# Ranking antibody variants against a DUF2218 protein

The target, a DUF2218 domain-containing protein from Actinomycetes: MLRSEARIVTDRPGRYLAQLCRHFSHKITTEWTDERGFADFGFGTCTLLAEDGTLVLLAQGTDEPGLSRVEYVVGDHLERFAARDGLTARWSRPSPT

The starting antibody Fv: VH: QVELVQSGAEVKKPGESLKISCKGSGYTFTDFRIGWVRQAPGKGLEWMGEIDPLTDWTEYSPSFQGQVTISADKSISTAYLQWSSLKASDTAMYYCARAKLGLTYLDYWGQGTLVTVSS VL: DIALTQPASVSGSPGQSITISCTGTSSDPGDDYGISWYQQHPGKAPKLMIYEDSKRASGVSNRFSGSKSGNTASLTISGLQAEDEADYYCSSDDIYNLIYVFGGGTKLTVL

This is the structural model for those sequences.
Amino acid sequence: MLRSEARIVTDRPGRYLAQLCRHFSHKITTEWTDERGFADFGFGTCTLLAEDGTLVLLAQGTDEPGLSRVEYVVGDHLERFAARDGLTARWSRPSPT
Amino acid sequence: QVELVQSGAEVKKPGESLKISCKGSGYTFTDFRIGWVRQAPGKGLEWMGEIDPLTDWTEYSPSFQGQVTISADKSISTAYLQWSSLKASDTAMYYCARAKLGLTYLDYWGQGTLVTVSS
Amino acid sequence: DIALTQPASVSGSPGQSITISCTGTSSDPGDDYGISWYQQHPGKAPKLMIYEDSKRASGVSNRFSGSKSGNTASLTISGLQAEDEADYYCSSDDIYNLIYVFGGGTKLTVL
């Protein structure tokens, strides 16, 4: 499993978590609470966490193309939903182990 | 310079299939989503849906979900709108337009493809 | 669900200023979506004029300006010219479903 993380500073992390999950639930298997969400895109997954002052996005894929698709799909939607706040998703990948 | 060039006008009968195209040039095709907009004769604009050619992720307006298929072939910088069985009510002008990834507005539009469906 | 209401028509004389309104439903938060404006001449494709409420698209005359207050966006065209005669559409995202919504369109006549 390849992994990637984006941490987005916002005073509304729960709002964006819910908005992303509700949107994706129209097309893919998605479940969420006020603090945690999970979306299964098939080509990869994303876990969403609403922490104090931070939205955390945890992308996973079985290969590089799958992980990259999750990063771009989730990032594009966050940026569109959060245009007023000017948020961007900056993804970082852990060191190879 | 940015261009979106659509395939030519179509005259079809009800029940026939159709696939129309939108070819982008003068920009990096995978940096932009391609959206499709319908305009029935004498009517306003209706957003049908979009595709991100980088990821093949599609979105559909609820009014068009299950009614059309949107696809892309990024190797030839082309997006498609497809019907499996046309109806007379599909008679309209169809535009493609692009939006930069992460943005929502449609900054360049194709010239339109007129589809006429009549017996 | 969001609906964008525009007047069916507006008119003005050459050299005057006119404003076209675009009003969202009362259920829409005024701060949550950006408004775009498109111009469509007869038989032609739409052209982006204004995005993100007030930003002019590249190559668009400074006679075109956009603003938004509460649930109402406005497109103002100053120094009207005959070439401005066209249909004008506002658009926005639906903040709940991420779909585009177009207003019904406004026909501008330059008398």

The site is mostly helical. Target Phe24, Phe41, Phe43 and Val73 form a hydrophobic patch, while Arg15, Asp76, Arg80 and Arg84 supply charges. Numbering is sequential along each chain rather than following an antibody scheme. All structures here are computed, so every effect on binding is a prediction, not a measurement.

## Variant 1

Is light-chain Asp32Thr predicted to enhance binding to the target?

Result: No, it reduces predicted binding, and the starting design remains the baseline. The aspartate forms a salt bridge with target Arg15, which neutral threonine cannot replace. That loss may matter in this design, but the variant's pose is too uncertain to confirm it.

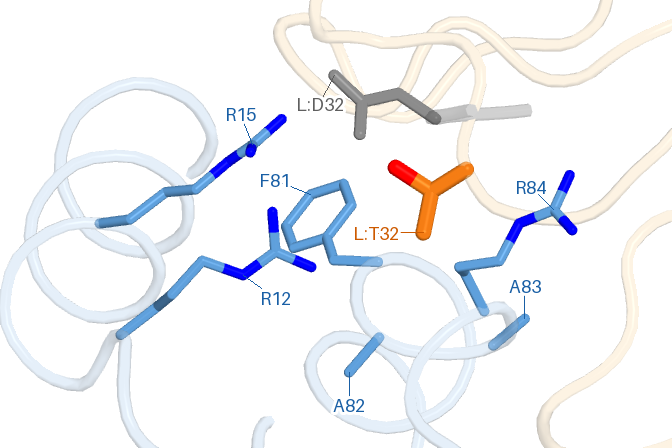
Light-chain Asp32Thr, overlaid on the earlier pose near target Arg15 and Arg84, with the old side chain gray, the new one orange and target residues blue. Dashes in these pictures mark polar contacts in a single prediction; the discussion ignores those that don't recur across predictions.

## Variant 2

In the model, does light-chain Gly34Phe tighten or loosen the complex?

Result: It tightens the modelled complex and becomes the baseline. Glycine has no steady contact, whereas phenylalanine rests against target Ala83 and Arg84. The ring probably helps by covering nonpolar surface that glycine cannot reach.

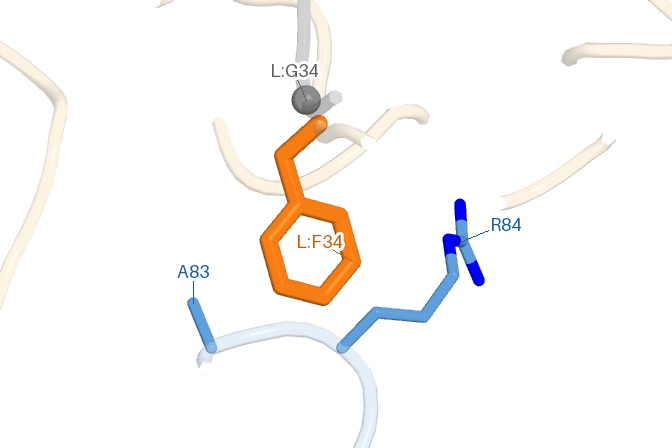
Light-chain Gly34Phe with target Ala83 and Arg84.

## Variant 3

What is the predicted impact of heavy-chain Leu101Pro + light-chain Asp32Asn on binding?

Result: Negligible, most likely, so the baseline stays. Proline keeps little of leucine's packing against target Asp76. Asparagine settles against target Arg84, where the aspartate now only grazes Arg15 and Arg84, and heavy-chain Thr55 gains contact with target Tyr72. These shifts may offset one another.

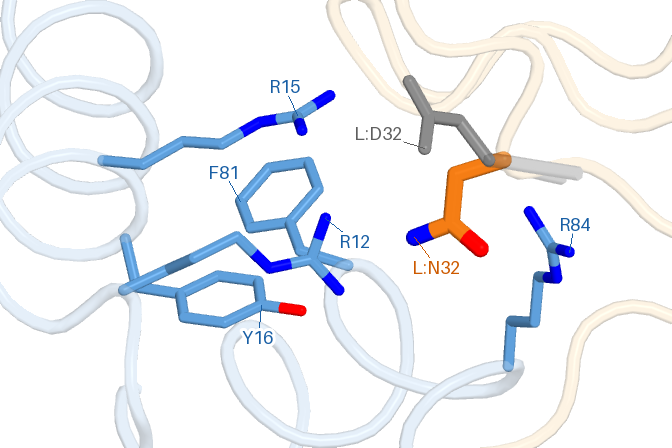
Light-chain Asp32Asn with target Arg15 and Arg84.

## Variant 4

Is the heavy-chain Gly102Tyr variant expected to be a stronger binder?

Result: No, it is predicted to be far weaker and is dropped. The glycine backbone hydrogen-bonds to target Asp76, and the tyrosine variant cannot be placed reliably. Such a close backbone approach probably leaves no room for a ring.

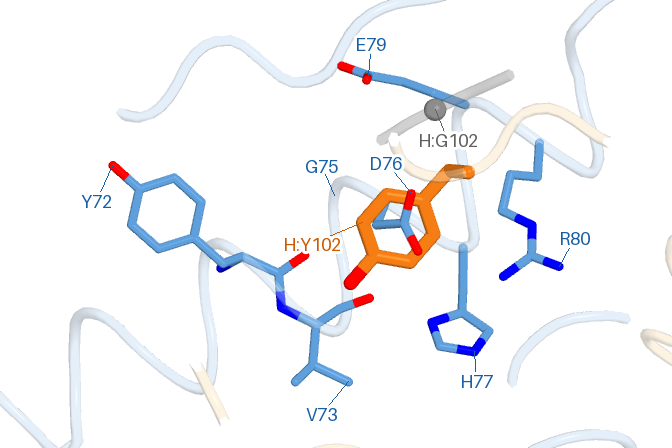
Heavy-chain Gly102Tyr, overlaid on the earlier pose near target Asp76, Glu79 and Arg80.

## Variant 5

Does light-chain Ile95Ser enhance predicted binding?

Result: Yes, it does in the model, and it joins the baseline. Isoleucine's backbone hydrogen bond to target Gln19 gives way to a faint contact with Phe81. Light-chain Asp32 gains a salt bridge with target Arg84, while heavy-chain Leu101 loses packing against target Asp76. A smaller, polar residue may let the loop settle differently, though serine's own contacts do not explain the gain.

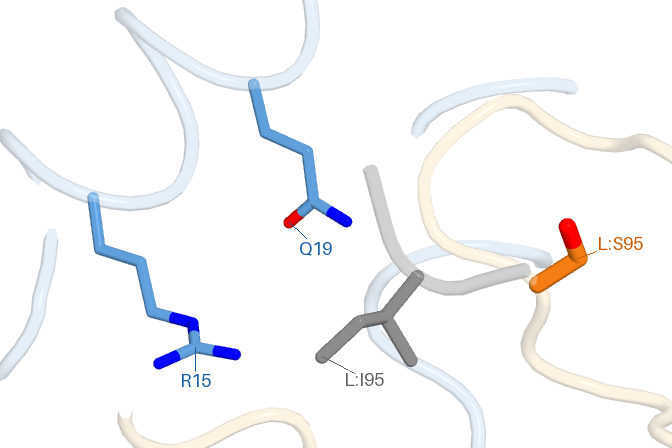
Light-chain Ile95Ser with target Arg15 and Gln19.

## Variant 6

Does light-chain Tyr33Phe + Asp53Asn tighten or loosen the computed complex?

Result: It loosens the modelled complex greatly, and neither substitution is kept. Target Arg84 loses both its hydrogen bond with the tyrosine backbone and its salt bridge with the aspartate, although heavy-chain Leu101 regains packing against target Asp76. Losing hold of Arg84 is the likely cause, but the two effects cannot be separated.

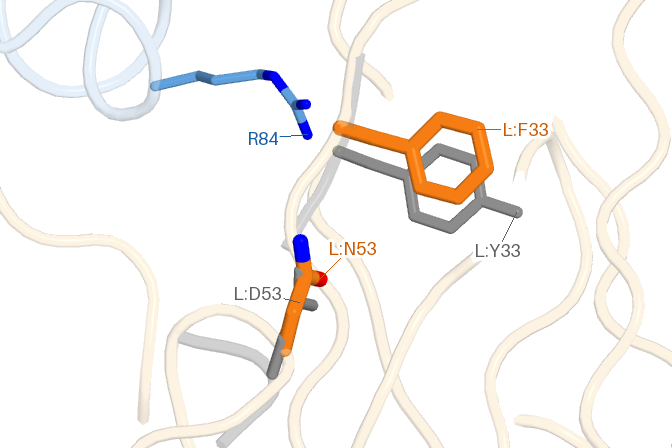
Light-chain Tyr33Phe + Asp53Asn with target Arg84.

## Variant 7

How is heavy-chain Trp57Gln expected to affect binding?

Result: Very negatively, most likely, so tryptophan stays. Its broad ring lies against target Phe24, Lys27, Phe41, Phe43, Val73 and His77. The glutamine variant has no dependable pose, but a smaller, polar side chain is presumably a poor cover for this largely hydrophobic patch.

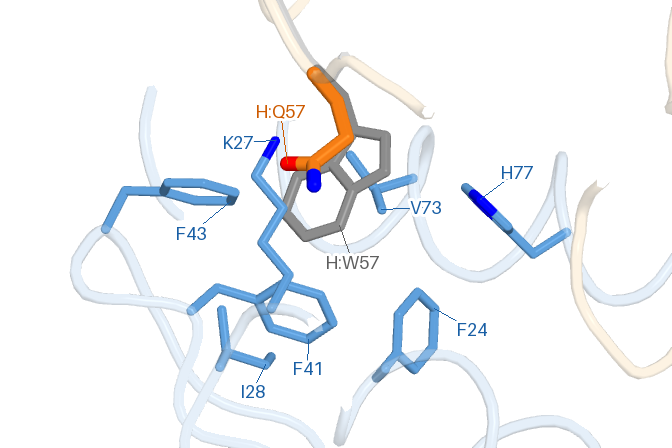
Heavy-chain Trp57Gln, overlaid on the earlier pose near target Phe24, Phe41 and Phe43.

## Variant 8

Is heavy-chain Leu101Arg + light-chain Tyr33His a stronger binder in the model?

Result: Yes, it is predicted to be stronger, and both substitutions enter the baseline. Where leucine only brushes target Asp76, arginine packs against Tyr72 and Asp76. Histidine preserves the backbone hydrogen bond to target Arg84. Elsewhere, heavy-chain Thr55 gains contact with target Tyr72, heavy-chain Asp52 nears the like-charged target Asp76, and light-chain Gly30 loses its backbone bond to target Arg15. Arginine's reach and charge plausibly suit this acidic spot, but neither substitution is tested alone.

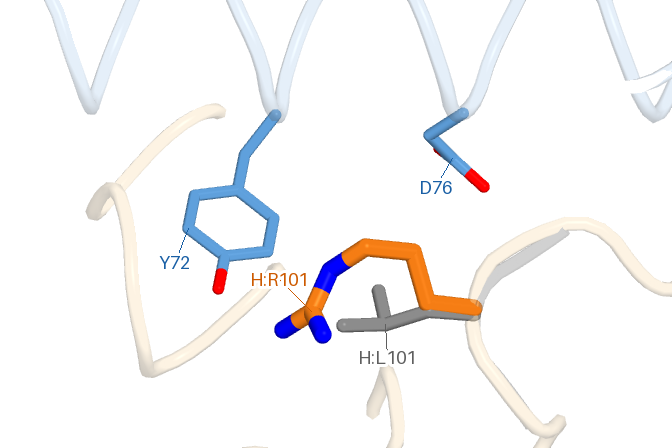
Heavy-chain Leu101Arg with target Tyr72 and Asp76.

## Variant 9

Does heavy-chain Thr104Leu + light-chain Asp32Ser enhance modelled binding?

Result: No, predicted binding is essentially unaltered, and the baseline holds. Leucine lies against target Arg80 as threonine does. Serine turns aspartate's marginal contact with target Arg84 into packing and hydrogen bonds, yet these bring the pair no evident benefit.

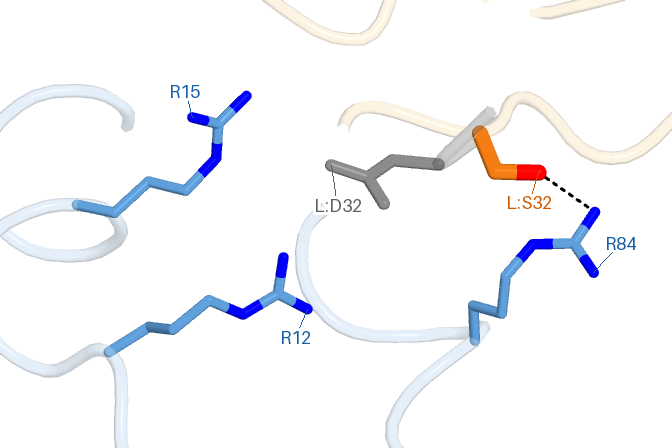
Light-chain Asp32Ser with target Arg12, Arg15 and Arg84.

## Variant 10

In the model, does light-chain Tyr96Ser tighten or loosen the complex?

Result: Neither; the modelled complex is about as tight, and tyrosine stays. Its ring packs against target Gln19 and Arg22, whereas serine only skims Arg22 and His23. Light-chain Leu98 loses contact with target His23, but light-chain Gly30 regains its bond to target Arg15, perhaps compensating.

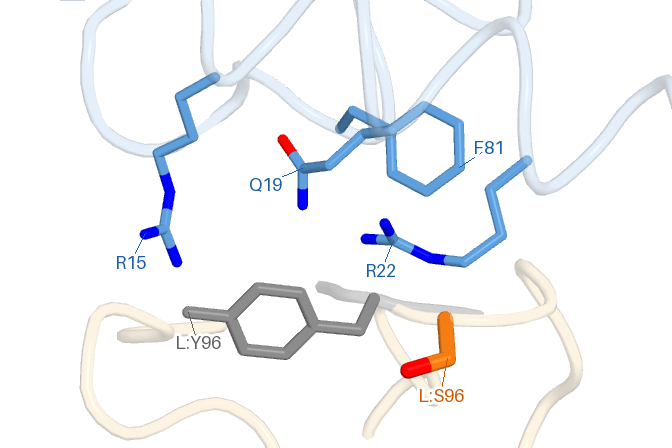
Light-chain Tyr96Ser with target Gln19 and Arg22.

## Variant 11

How would you describe the predicted impact of heavy-chain Gly102Glu + light-chain Ser95Thr?

Result: Negative, most likely, so both are discarded. In the baseline, the glycine backbone bonds to target Asp76 and the serine backbone now bonds to target Gln19. Both bonds disappear, as does light-chain Tyr96's packing against Gln19. The salt bridge with target Asp76 passes from heavy-chain Arg33 to Arg101. Glutamate, grazing target Glu79 and Arg80, may bring unwelcome bulk and charge, though its effect is not isolated.

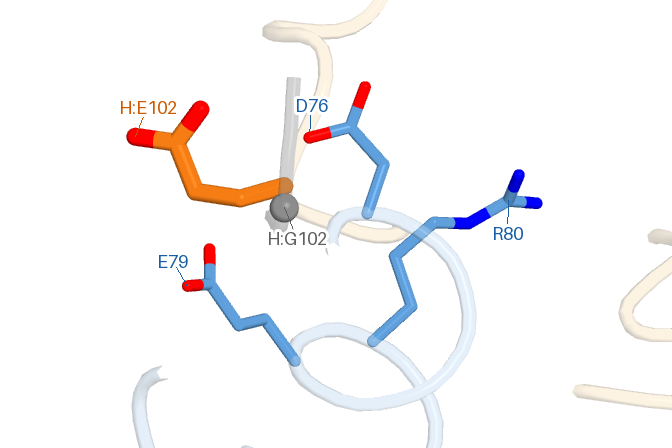
Heavy-chain Gly102Glu with target Asp76, Glu79 and Arg80.

## Variant 12

Is the heavy-chain Trp57Tyr variant predicted to bind more strongly?

Result: No, it binds about as well in the model and is not adopted. Tyrosine reaches the same target residues as tryptophan, including Phe24, Phe41 and Phe43. This suggests that the patch accepts either large aromatic side chain.

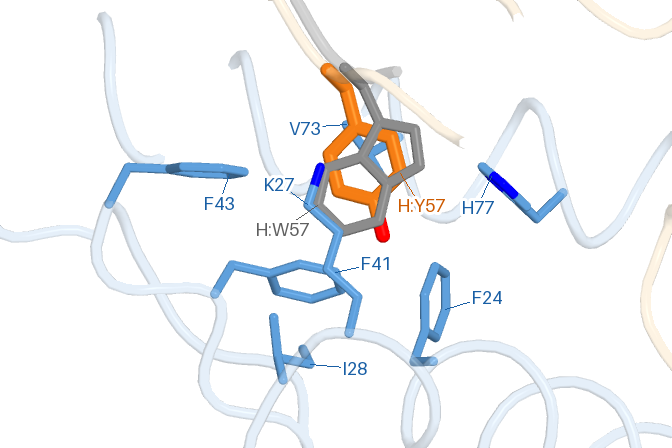
Heavy-chain Trp57Tyr with target Phe24, Phe41, Phe43 and His77.

## Variant 13

Is heavy-chain Thr58Ile + light-chain Ser95Thr expected to enhance binding?

Result: No, computed binding is much the same, leaving the baseline in place. Isoleucine keeps the backbone hydrogen bond to target Lys27 but lacks the hydroxyl for the side-chain bond. Light-chain position 95 loses its bond to target Gln19, while light-chain Gly30 gains one to target Arg15. Neither lost bond appears essential.

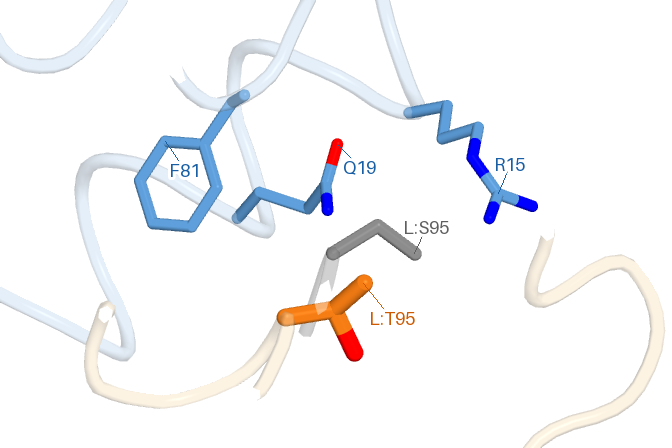
Light-chain Ser95Thr with target Arg15, Gln19 and Phe81.

## Variant 14

Does light-chain Phe34His tighten or loosen the modelled complex?

Result: Neither; predicted binding hardly moves, and phenylalanine stays. Histidine retains packing against target Ala83 but not Arg84, and some packing elsewhere, against target Gln19, His23 and Tyr72, fades. A ring over Ala83 may be enough.

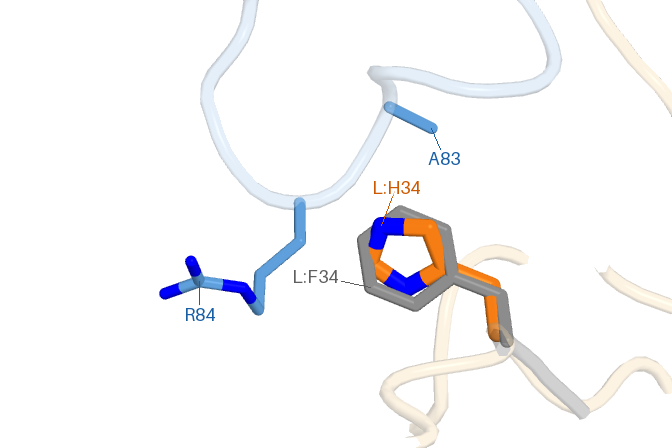
Light-chain Phe34His with target Ala83 and Arg84.

## Variant 15

What impact does light-chain Asp32Gln have on predicted binding?

Result: A negligible one, most likely, so the baseline stands. Aspartate scarcely reaches target Arg84, and the longer glutamine makes only glancing contacts with target Arg12, Tyr16, Phe81, Arg84 and Asp85. Light-chain Gly30 recovers its bond to target Arg15 without a clear payoff.

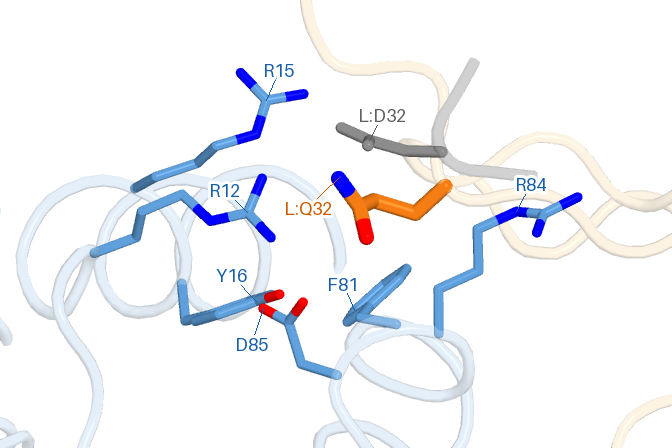
Light-chain Asp32Gln with target Arg12, Tyr16, Arg84 and Asp85.

## Variant 16

Is the light-chain Ser95Asn variant a stronger binder in the model?

Result: No, it is predicted to bind about as well, and serine stays. The backbone hydrogen bond to target Gln19 gives way to slight contact with Gln19 and Phe81, again suggesting that this bond contributes little.

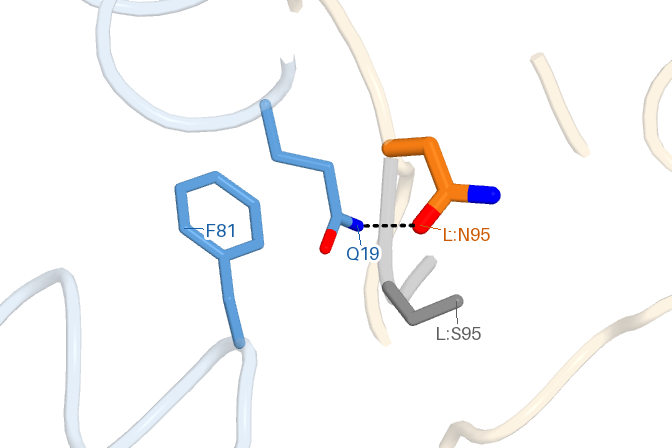
Light-chain Ser95Asn near target Gln19 and Phe81, with the old binder overlaid on the new pose.

## Variant 17

Does heavy-chain Trp57Ile enhance computed binding?

Result: No, it sharply reduces predicted binding and is dropped. Isoleucine keeps tryptophan's contacts with target Phe43 and Val73 but loses Phe24, Lys27, Phe41 and His77. Target Lys27 trades a hydrogen bond with heavy-chain Thr58 for a salt bridge with heavy-chain Glu59. Hydrophobicity alone seems insufficient without a ring's breadth.

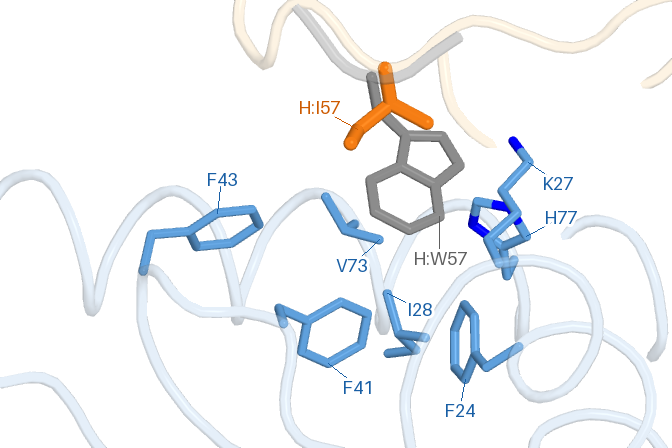
Heavy-chain Trp57Ile with target Phe24, Phe41, Phe43 and Val73.

## Variant 18

In the model, does light-chain Tyr96Asp tighten or loosen the complex?

Result: Neither; the modelled complex is about as tight, and the baseline is retained. Packing against target Gln19 and Arg22 is exchanged for a salt bridge with Arg22 and a backbone hydrogen bond to His23, while light-chain Leu98 loses contact with that histidine. The polar gains may balance the lost packing.

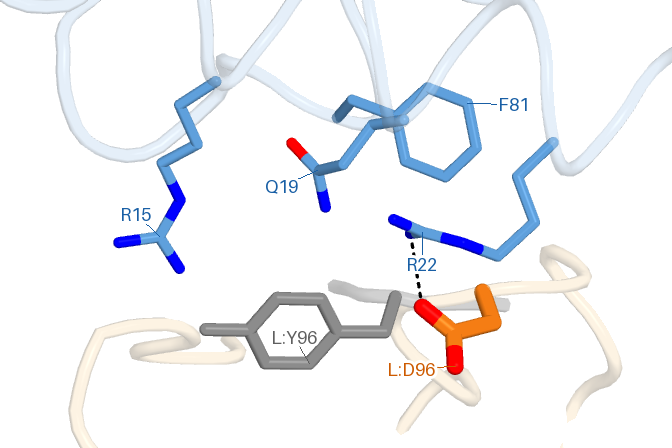
Light-chain Tyr96Asp with target Gln19 and Arg22.

## What does this target want from a binder?

The best design carries heavy-chain Leu101Arg and light-chain Tyr33His + Gly34Phe + Ile95Ser. It is predicted to bind far better than the start, with a confidently modelled interface.

Its sequence: VH: QVELVQSGAEVKKPGESLKISCKGSGYTFTDFRIGWVRQAPGKGLEWMGEIDPLTDWTEYSPSFQGQVTISADKSISTAYLQWSSLKASDTAMYYCARAKRGLTYLDYWGQGTLVTVSS VL: DIALTQPASVSGSPGQSITISCTGTSSDPGDDHFISWYQQHPGKAPKLMIYEDSKRASGVSNRFSGSKSGNTASLTISGLQAEDEADYYCSSDDSYNLIYVFGGGTKLTVL

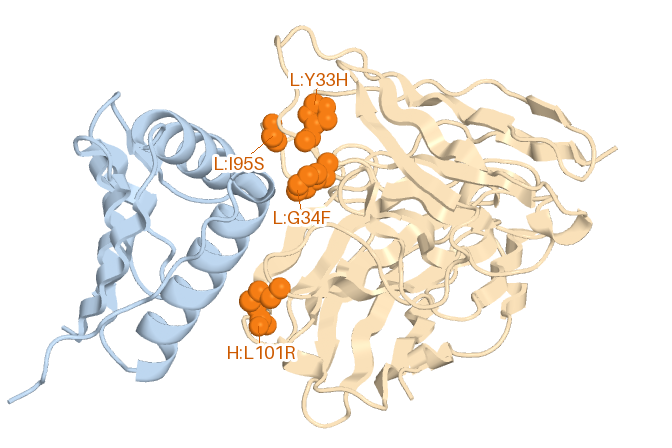
The final complex, with the target pale blue, the binder pale orange and side chains that differ from the start as orange spheres.

On the heavy chain, the predictions favor tryptophan or tyrosine at 57 to cover the hydrophobic patch, and glycine at 102 beside target Asp76. Heavy-chain Arg33 and Glu50 form salt bridges with target Asp76 and Arg80, respectively, though neither is varied. Heavy-chain Arg101 is favored together with light-chain His33.

On the light chain, they favor a ring at 34 over target Ala83, a small polar residue at 95, and keeping Asp53 and the backbone of 33 engaged with target Arg84. Light-chain 96 tolerates serine or aspartate, and light-chain 32 accepts several polar residues in the improved designs, although threonine there harms the starting one.

The predictions argue against glutamine or isoleucine at heavy-chain 57, bulky residues at heavy-chain 102, and giving up the salt bridge and backbone hydrogen bond to target Arg84 together.